Designing a minibinder against molybdopterin synthase

The target is the molybdopterin synthase catalytic subunit from Alphaproteobacteria.

Target sequence: MAVSVKVQTERFDAGALLDALTGRDSSCGAVASFTGQVRGGDDLVALELEHYPGVTEQALGRIADEAVRRWSLGEAVIIHRVGRMAVGEPIVFVGASAPHRRAALEATSFMIDILKTQAPFWKREHTSSGSHWVEPRPGDDEAASAWLAGEKESTA

Starting binder sequence: MSEKERKRRLFRVLFKRLRKLLRIARRGGNKDAEEFLREEIEELLENADLYDPDKEFVKEVREELR

Predicted starting complex, target first:
Amino acid sequence: MAVSVKVQTERFDAGALLDALTGRDSSCGAVASFTGQVRGGDDLVALELEHYPGVTEQALGRIADEAVRRWSLGEAVIIHRVGRMAVGEPIVFVGASAPHRRAALEATSFMIDILKTQAPFWKREHTSSGSHWVEPRPGDDEAASAWLAGEKESTA
Amino acid sequence: MSEKERKRRLFRVLFKRLRKLLRIARRGGNKDAEEFLREEIEELLENADLYDPDKEFVKEVREELR
Repeated sequence: MAVSVKVQTERFDAGALLDALTGRDSSCGAVASFTGQVRGGDDLVALELEHYPGVTEQALGRIADEAVRRWSLGEAVIIHRVGRMAVGEPIVFVGASAPHRRAALEATSFMIDILKTQAPFWKREHTSSGSHWVEPRPGDDEAASAWLAGEKESTA
Repeated sequence: MSEKERKRRLFRVLFKRLRKLLRIARRGGNKDAEEFLREEIEELLENADLYDPDKEFVKEVREELR
């Protein structure tokens, strides 16, 4: 299948995921990837994510499917963690193989921008002084809207 | 705040974002994005009983998909 999506508690090996995308399709001259990780700051000790089993995976799957269609990707991969993750730990891997570099880079950016605003995850921050759920806000969709407006068609 | 209410609030935010994006796609004539966004909204509506949304809100969203 061209799309591989997983939500898991286990750490993933980003290097192994990138290697698996590399060299699988001789028609693809480019592979791009992104790894998100827990950024420190304030007194943050850990980030905790919850997802909605089934629903979150389907949303990620459709995001990856759209990227494959829009940029004619060879493969698209989204591996997302849930559970408690300490500062510095990886959260998400997104990867794309494509005929040329622009498509691979743009598709990777698209998938990250869309999933951050559209995939259902609940975020809880654990600090030295306590824990709290982060309130979702409706207004952070500028990057997603740029990708979905009519003036931004892929030219890969 | 209860777990159920917290989940309900997230899904309402997701619907608001998707509805805004759908309107943007329609204004721009981006039919592929429009179809993608319709599928996203439809999937969330199919799972409505998991987050127990306001019935009037669901009715309004369904009418926008037509």

All structures and binding outcomes here are predictions, with no measurements behind them.

The first variant changes the binder's K to R at position 7, L to Y at position 10 and A to L at position 33, and is predicted to bind far worse than the start. Originally, K7 and L10 lie against target W122, and A33 against target L148. The variant cannot be placed reliably, so contacts cannot identify the harmful edit.

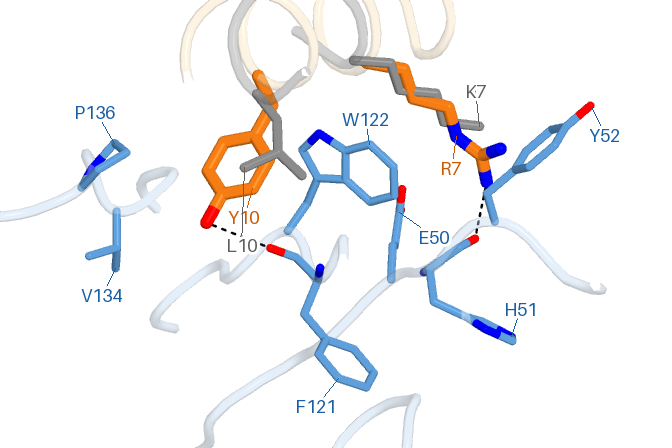
L to Y at position 10 and K to R at position 7 near target Y52 and W122, with old side chains gray, new ones orange and target residues blue. Only one of the repeated predictions is pictured each time, with dashes for its possible hydrogen bonds; the discussion ignores those that don't recur across predictions.

Changing R to E at position 9 and E to L at position 40 leaves predicted binding about the same. Salt bridges to target E135 and R62 disappear, while L40 meets target A59, a nonpolar contact that may compensate. The start remains the current lead.

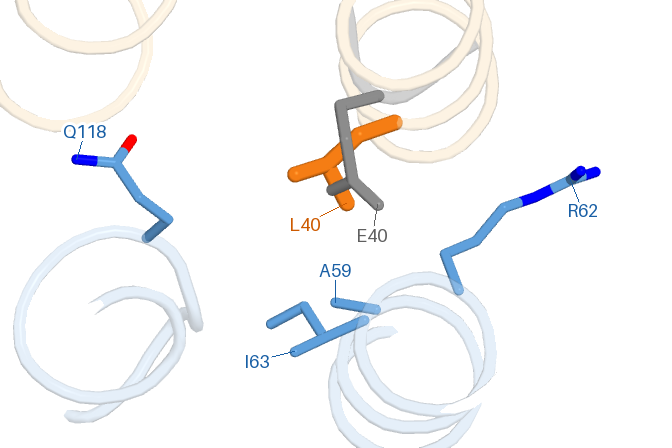
E to L at position 40, near target A59 and R62.

L to H at position 10 with L to F at position 21 gives a predicted gain. On the first helix, F21 keeps leucine's contacts with target A144, S145 and L148 and adds T117, Q118 and D141. H10 retains target W122 but trades P120, F121 and P136 for W133. The phenyl ring's wider reach may explain the gain, though neither edit is tested alone. This variant becomes the current lead.

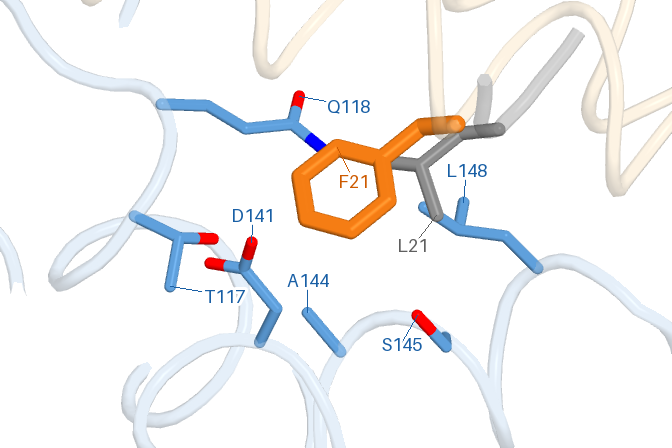
L to F at position 21, near target Q118 and L148.

Combining K to L at position 20, G to A at position 28 and E to F at position 40 brings a large predicted loss. A28 meets target A149, and F40 meets target A59 and Q118, but these contacts apparently cannot replace the salt bridges to target D141 and R62.

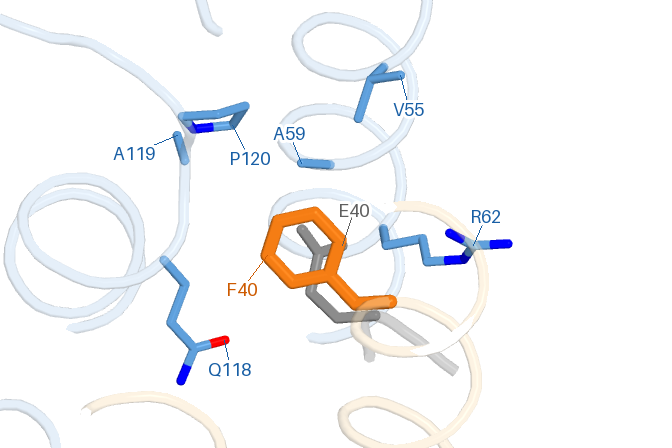
E to F at position 40, near target A59 and Q118.

With R to S at position 17 and A to G at position 33, the variant scores far below the current lead. R17 spans target T117 and P136 and pairs with D141, whereas the short serine only grazes target P138. Glycine also removes the methyl group resting on target L148.

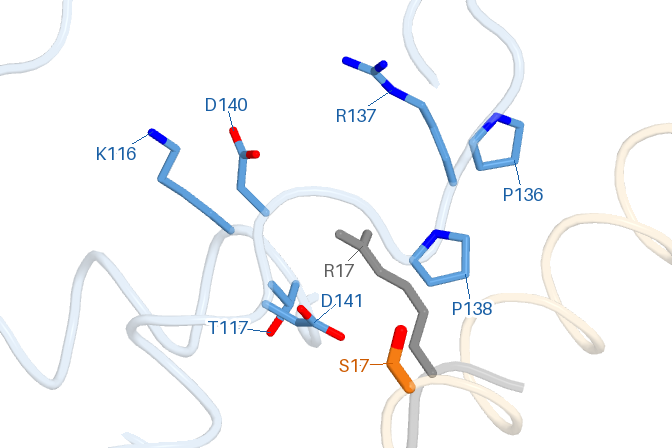
R to S at position 17, near target T117 and D141.

A variant carrying R to M at position 6, A to F at position 25 and E to T at position 43 is predicted to bind much worse. M6 retains target W133, F25 covers target S145, L148 and A149, and T43 hydrogen-bonds to target R62. Salt bridges to target E135 and D141 vanish elsewhere, perhaps because added bulk shifts the first helix.

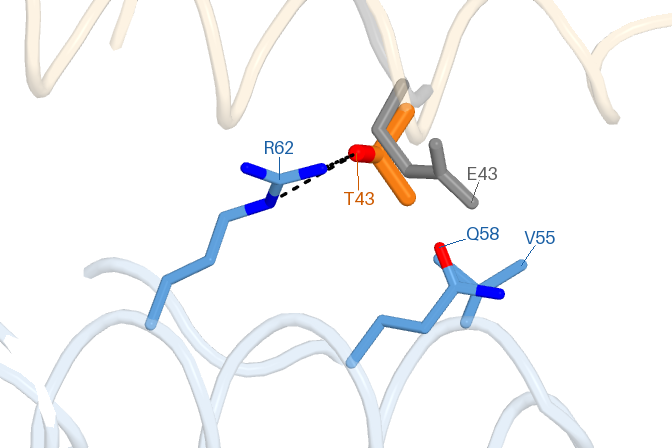
E to T at position 43, near target Q58 and R62.

N to A at position 30 and E to G at position 39 make binding much less likely, by the model. Alanine cannot reproduce the hydrogen bond from the binder's loop residue N30 to the backbone of target L148, and glycine removes a side chain touching target R62. No dependable complex emerges, so the cause is uncertain.

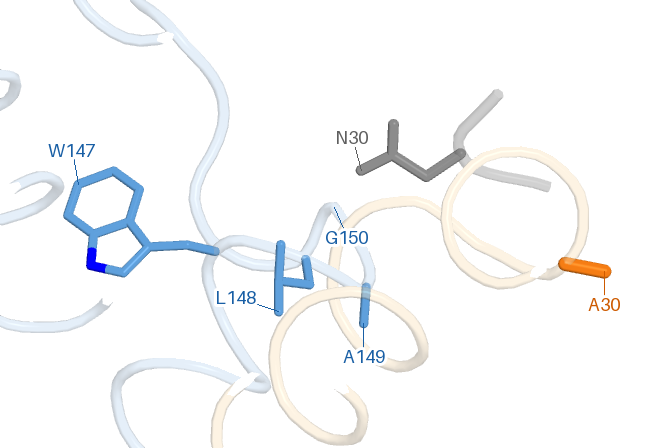
N to A at position 30, near target L148, with the variant overlaid on the current lead's pose.

Changing D to E at position 32 and L to I at position 50 produces a predicted loss. E32 preserves the salt bridge to target R69, but I50 leaves target Y52 and only brushes V55, which makes lost packing a plausible cause.

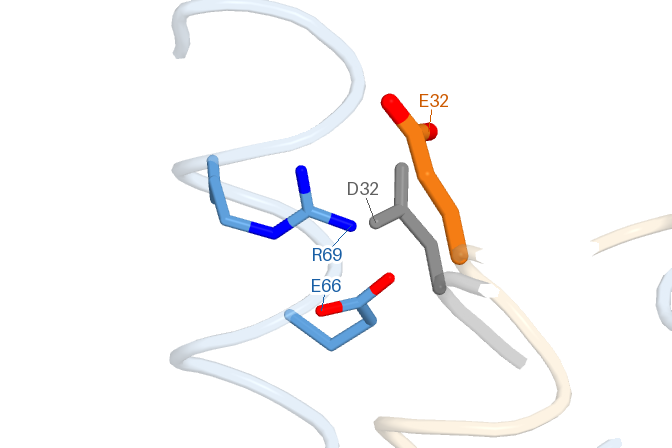
D to E at position 32, near target E66 and R69.

Together, F to Y at position 11, N to H at position 30 and E to Y at position 43 score far below the current lead. Y11 loses target W122, the loop's hydrogen bond moves from target L148 to A149, and Y43 trades target R62 for V55 and Q58. Any of these shifts could contribute.

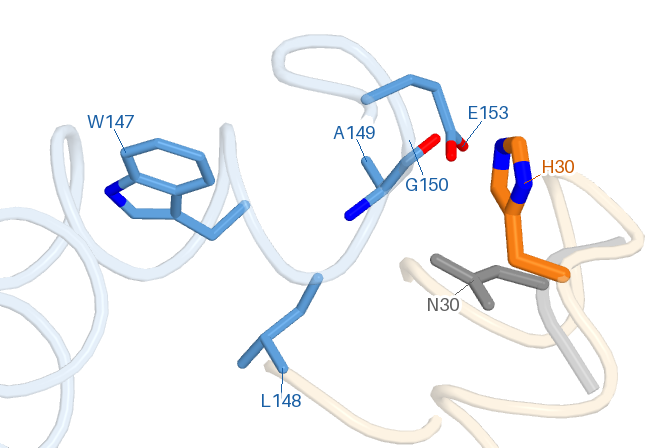
N to H at position 30, near target L148 and A149.

For F to W at position 11, F to W at position 21 and L to Y at position 50, the result is a large predicted loss. W11 loses its hold on target Y52 and W122, although Y50 touches both. W21 hydrogen-bonds to target S145 but gives up T117. The larger rings may fit these surfaces poorly.

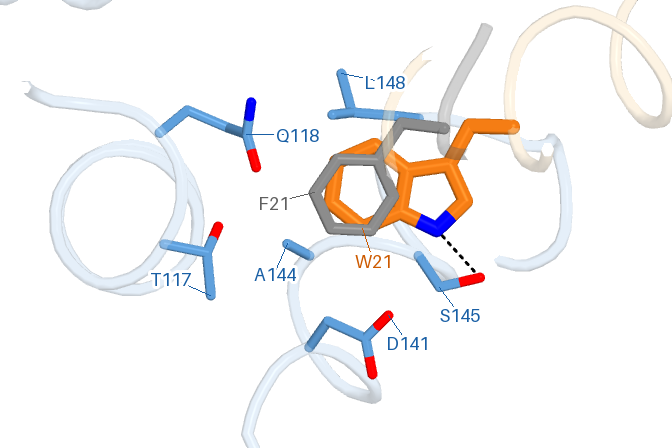
F to W at position 21, near target T117 and S145.

The variant with F to Y at position 11, L to I at position 18 and F to V at position 36 is predicted to bind far worse. In the current lead, L18 touches target Q118, and F36 spans target R62, I63, E66, I114 and L148. Valine is probably too small to fill that site, but the variant's placement is too uncertain to confirm this.

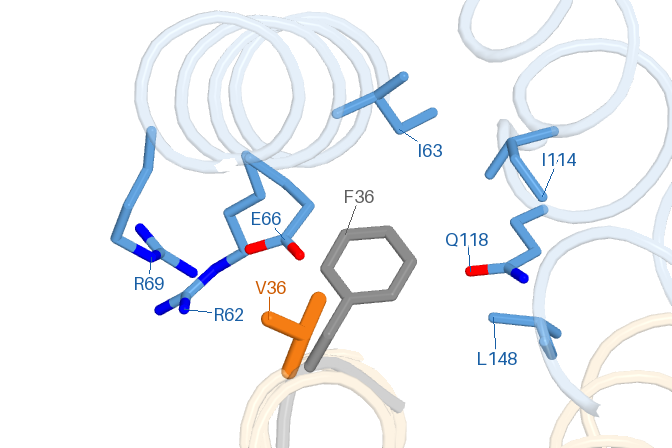
F to V at position 36, near target I63, I114 and L148.

Pairing A to L at position 33 with N to E at position 47 causes a large predicted loss. L33 still touches target L148, and E47 adds target Y52. However, binder N30 loses its hydrogen bond and binder F36 loses target E66, suggesting that leucine crowds its neighbors.

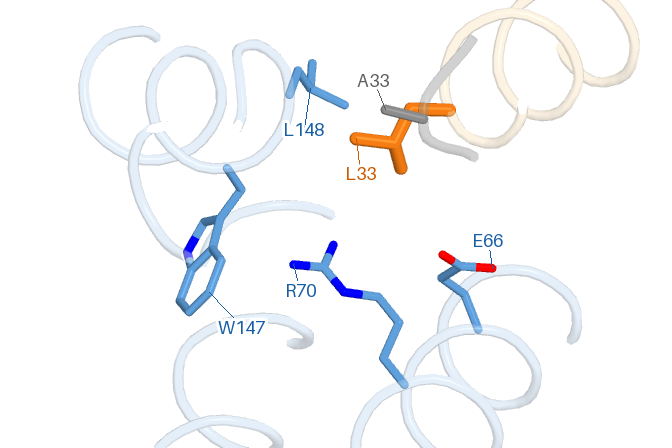
A to L at position 33, near target R70 and L148.

After R to N at position 17 and I to F at position 24, the design is much less likely to bind, by the model. Short, neutral N17 cannot keep the salt bridge to target D141, and F24 moves from target A149 to S145. As with serine earlier, arginine's reach and charge may be missed.

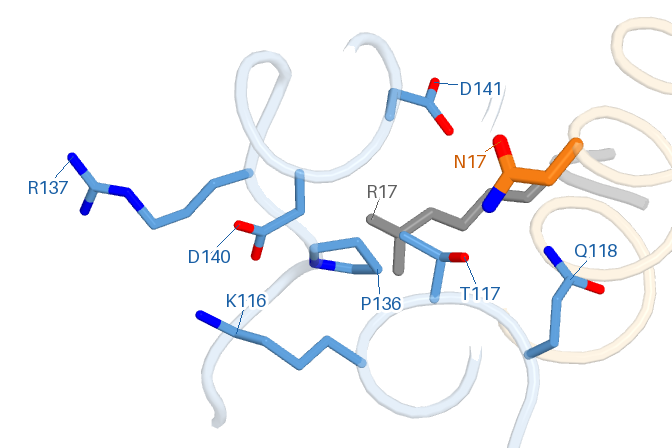
R to N at position 17, near target T117 and D141.

The combination of L to F at position 37, E to Q at position 43 and N to Q at position 47 scores far below the current lead. The original second-helix residues touch target L148, R62 and V55, respectively. Without a trustworthy bound structure, the loss remains unexplained.

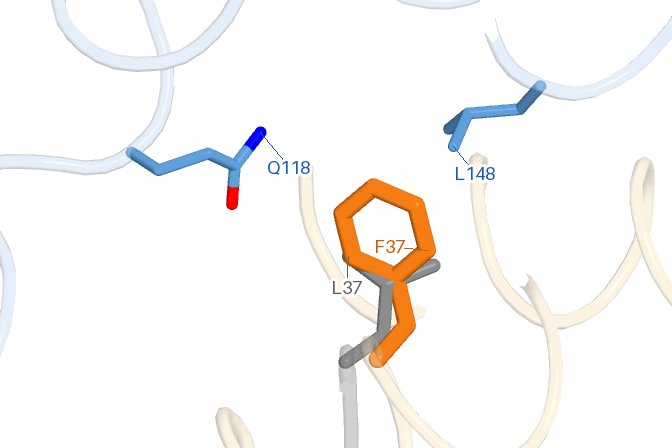
L to F at position 37, near target Q118 and L148.

V to W at position 13, F to Y at position 21 and A to I at position 25 yield a large predicted loss. All three enlarge side chains, at sites facing target P136 or L148. Crowding is plausible, though the model settles on no clear binding arrangement.

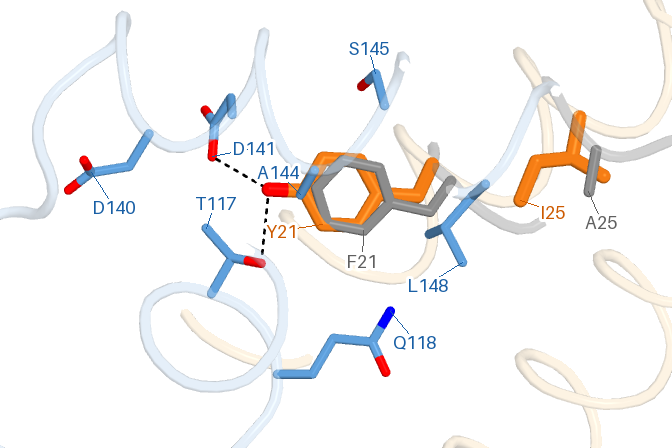
F to Y at position 21 and A to I at position 25, near target S145 and L148.

With R to K at position 6, F to Q at position 11 and V to Y at position 13, predicted binding is far worse. Y13 keeps target P136, but binder K6 and H10 lose target W133. Q11 replaces packing against target Y52 and W122 with a hydrogen bond to Y52. Leaving these aromatic residues less covered may be costly.

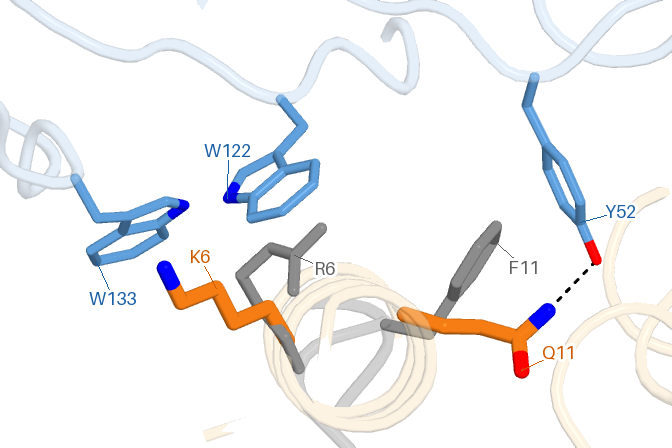
F to Q at position 11 and R to K at position 6, near target Y52, W122 and W133.

A variant with D to R at position 32, E to M at position 40 and E to D at position 43 is predicted to bind better. Flexible, nonpolar M40 fits against target A59, R62, I63 and Q118. D43 takes over the salt bridge to target R62 and hydrogen-bonds to Q58. R32 pairs with target E66, though it sits near the like charge of R69. The edits may cooperate, adding packing while keeping a charged partner for target R62. All three enter the current lead.

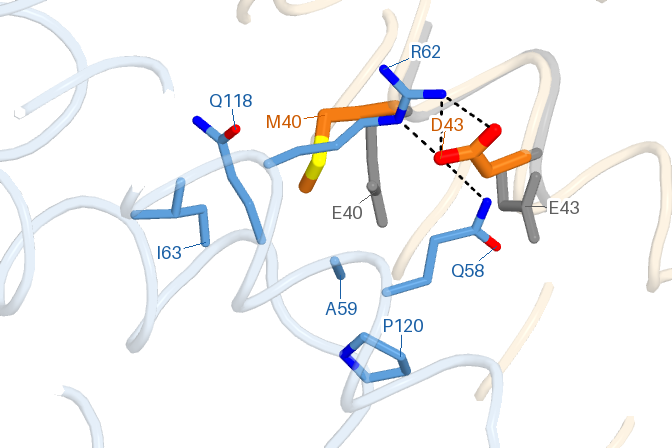
E to M at position 40 and E to D at position 43, near target Q58, R62 and I63.

F to M at position 11, A to S at position 33 and E to G at position 39 together score above the current lead. M11 keeps target Y52. S33 stays against target L148 and adds hydrogen bonds to its backbone and to target R70, so a small polar side chain seems to suit this site. G39 exchanges a salt bridge to target R62 for a hydrogen bond from its own backbone. No edit can take sole credit, and all are carried forward.

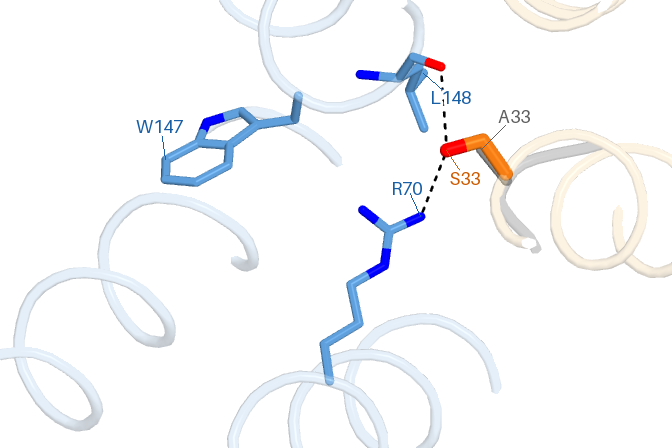
A to S at position 33, near target R70 and L148.

Changing K to E at position 7, A to V at position 25 and N to A at position 30 gives a predicted loss. V25 gains packing against target L148, but positions 7 and 30 lose their hydrogen bonds to target Y52 and L148, and binder I24 leaves target A149. New contacts from binder L50 and Y51 to target Y52 apparently do not compensate.

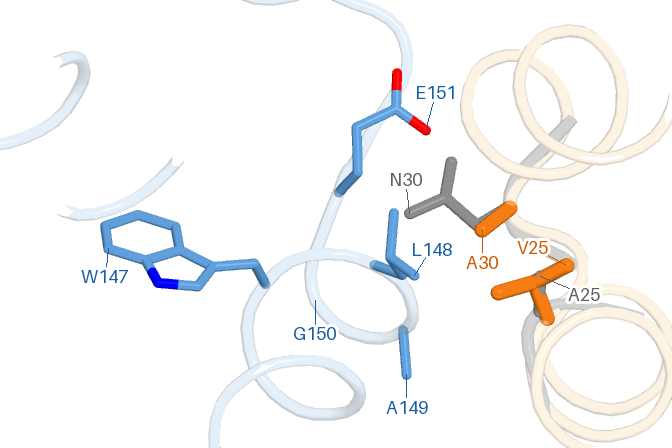
N to A at position 30 and A to V at position 25, near target L148 and A149.

The best design carries H10, M11, F21, R32, S33, G39, M40 and D43. Its interface is modelled with confidence, and it is predicted to bind far better than the start.

Final binder sequence: MSEKERKRRHMRVLFKRLRKFLRIARRGGNKRSEEFLRGMIEDLLENADLYDPDKEFVKEVREELR

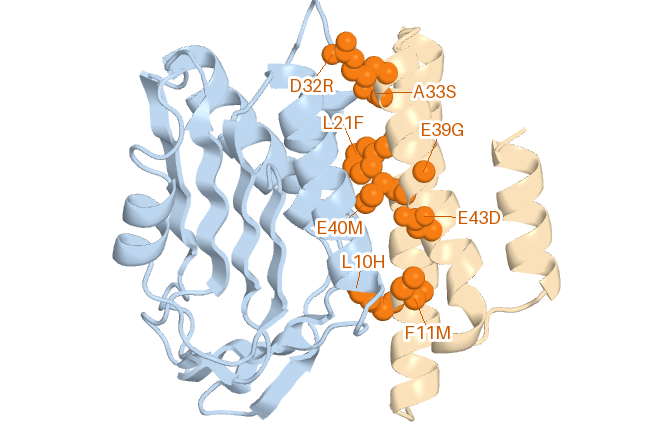
The final complex, with the target pale blue, the binder pale orange and side chains that differ from the start as orange spheres.

Because every variant combines edits, preferences at single positions are inferences. The predictions favor a nonpolar center on the binder: F21 between target Q118 and L148, F36 against target I63 and I114, L37 on target L148, and flexible M40 beside target A59. Around it, they favor long, positive side chains at positions 17 and 20 for target D141, a short acid at 43 for target Q58 and R62, and compact hydrogen-bonding residues at 30 and 33 for the backbone of target L148. Phenylalanine or methionine at 11 suits target Y52. They disfavor variants that shorten binder R17 or F36, replace N30, enlarge the ring at 11 or 21, or put a bulky side chain at 25 or 33.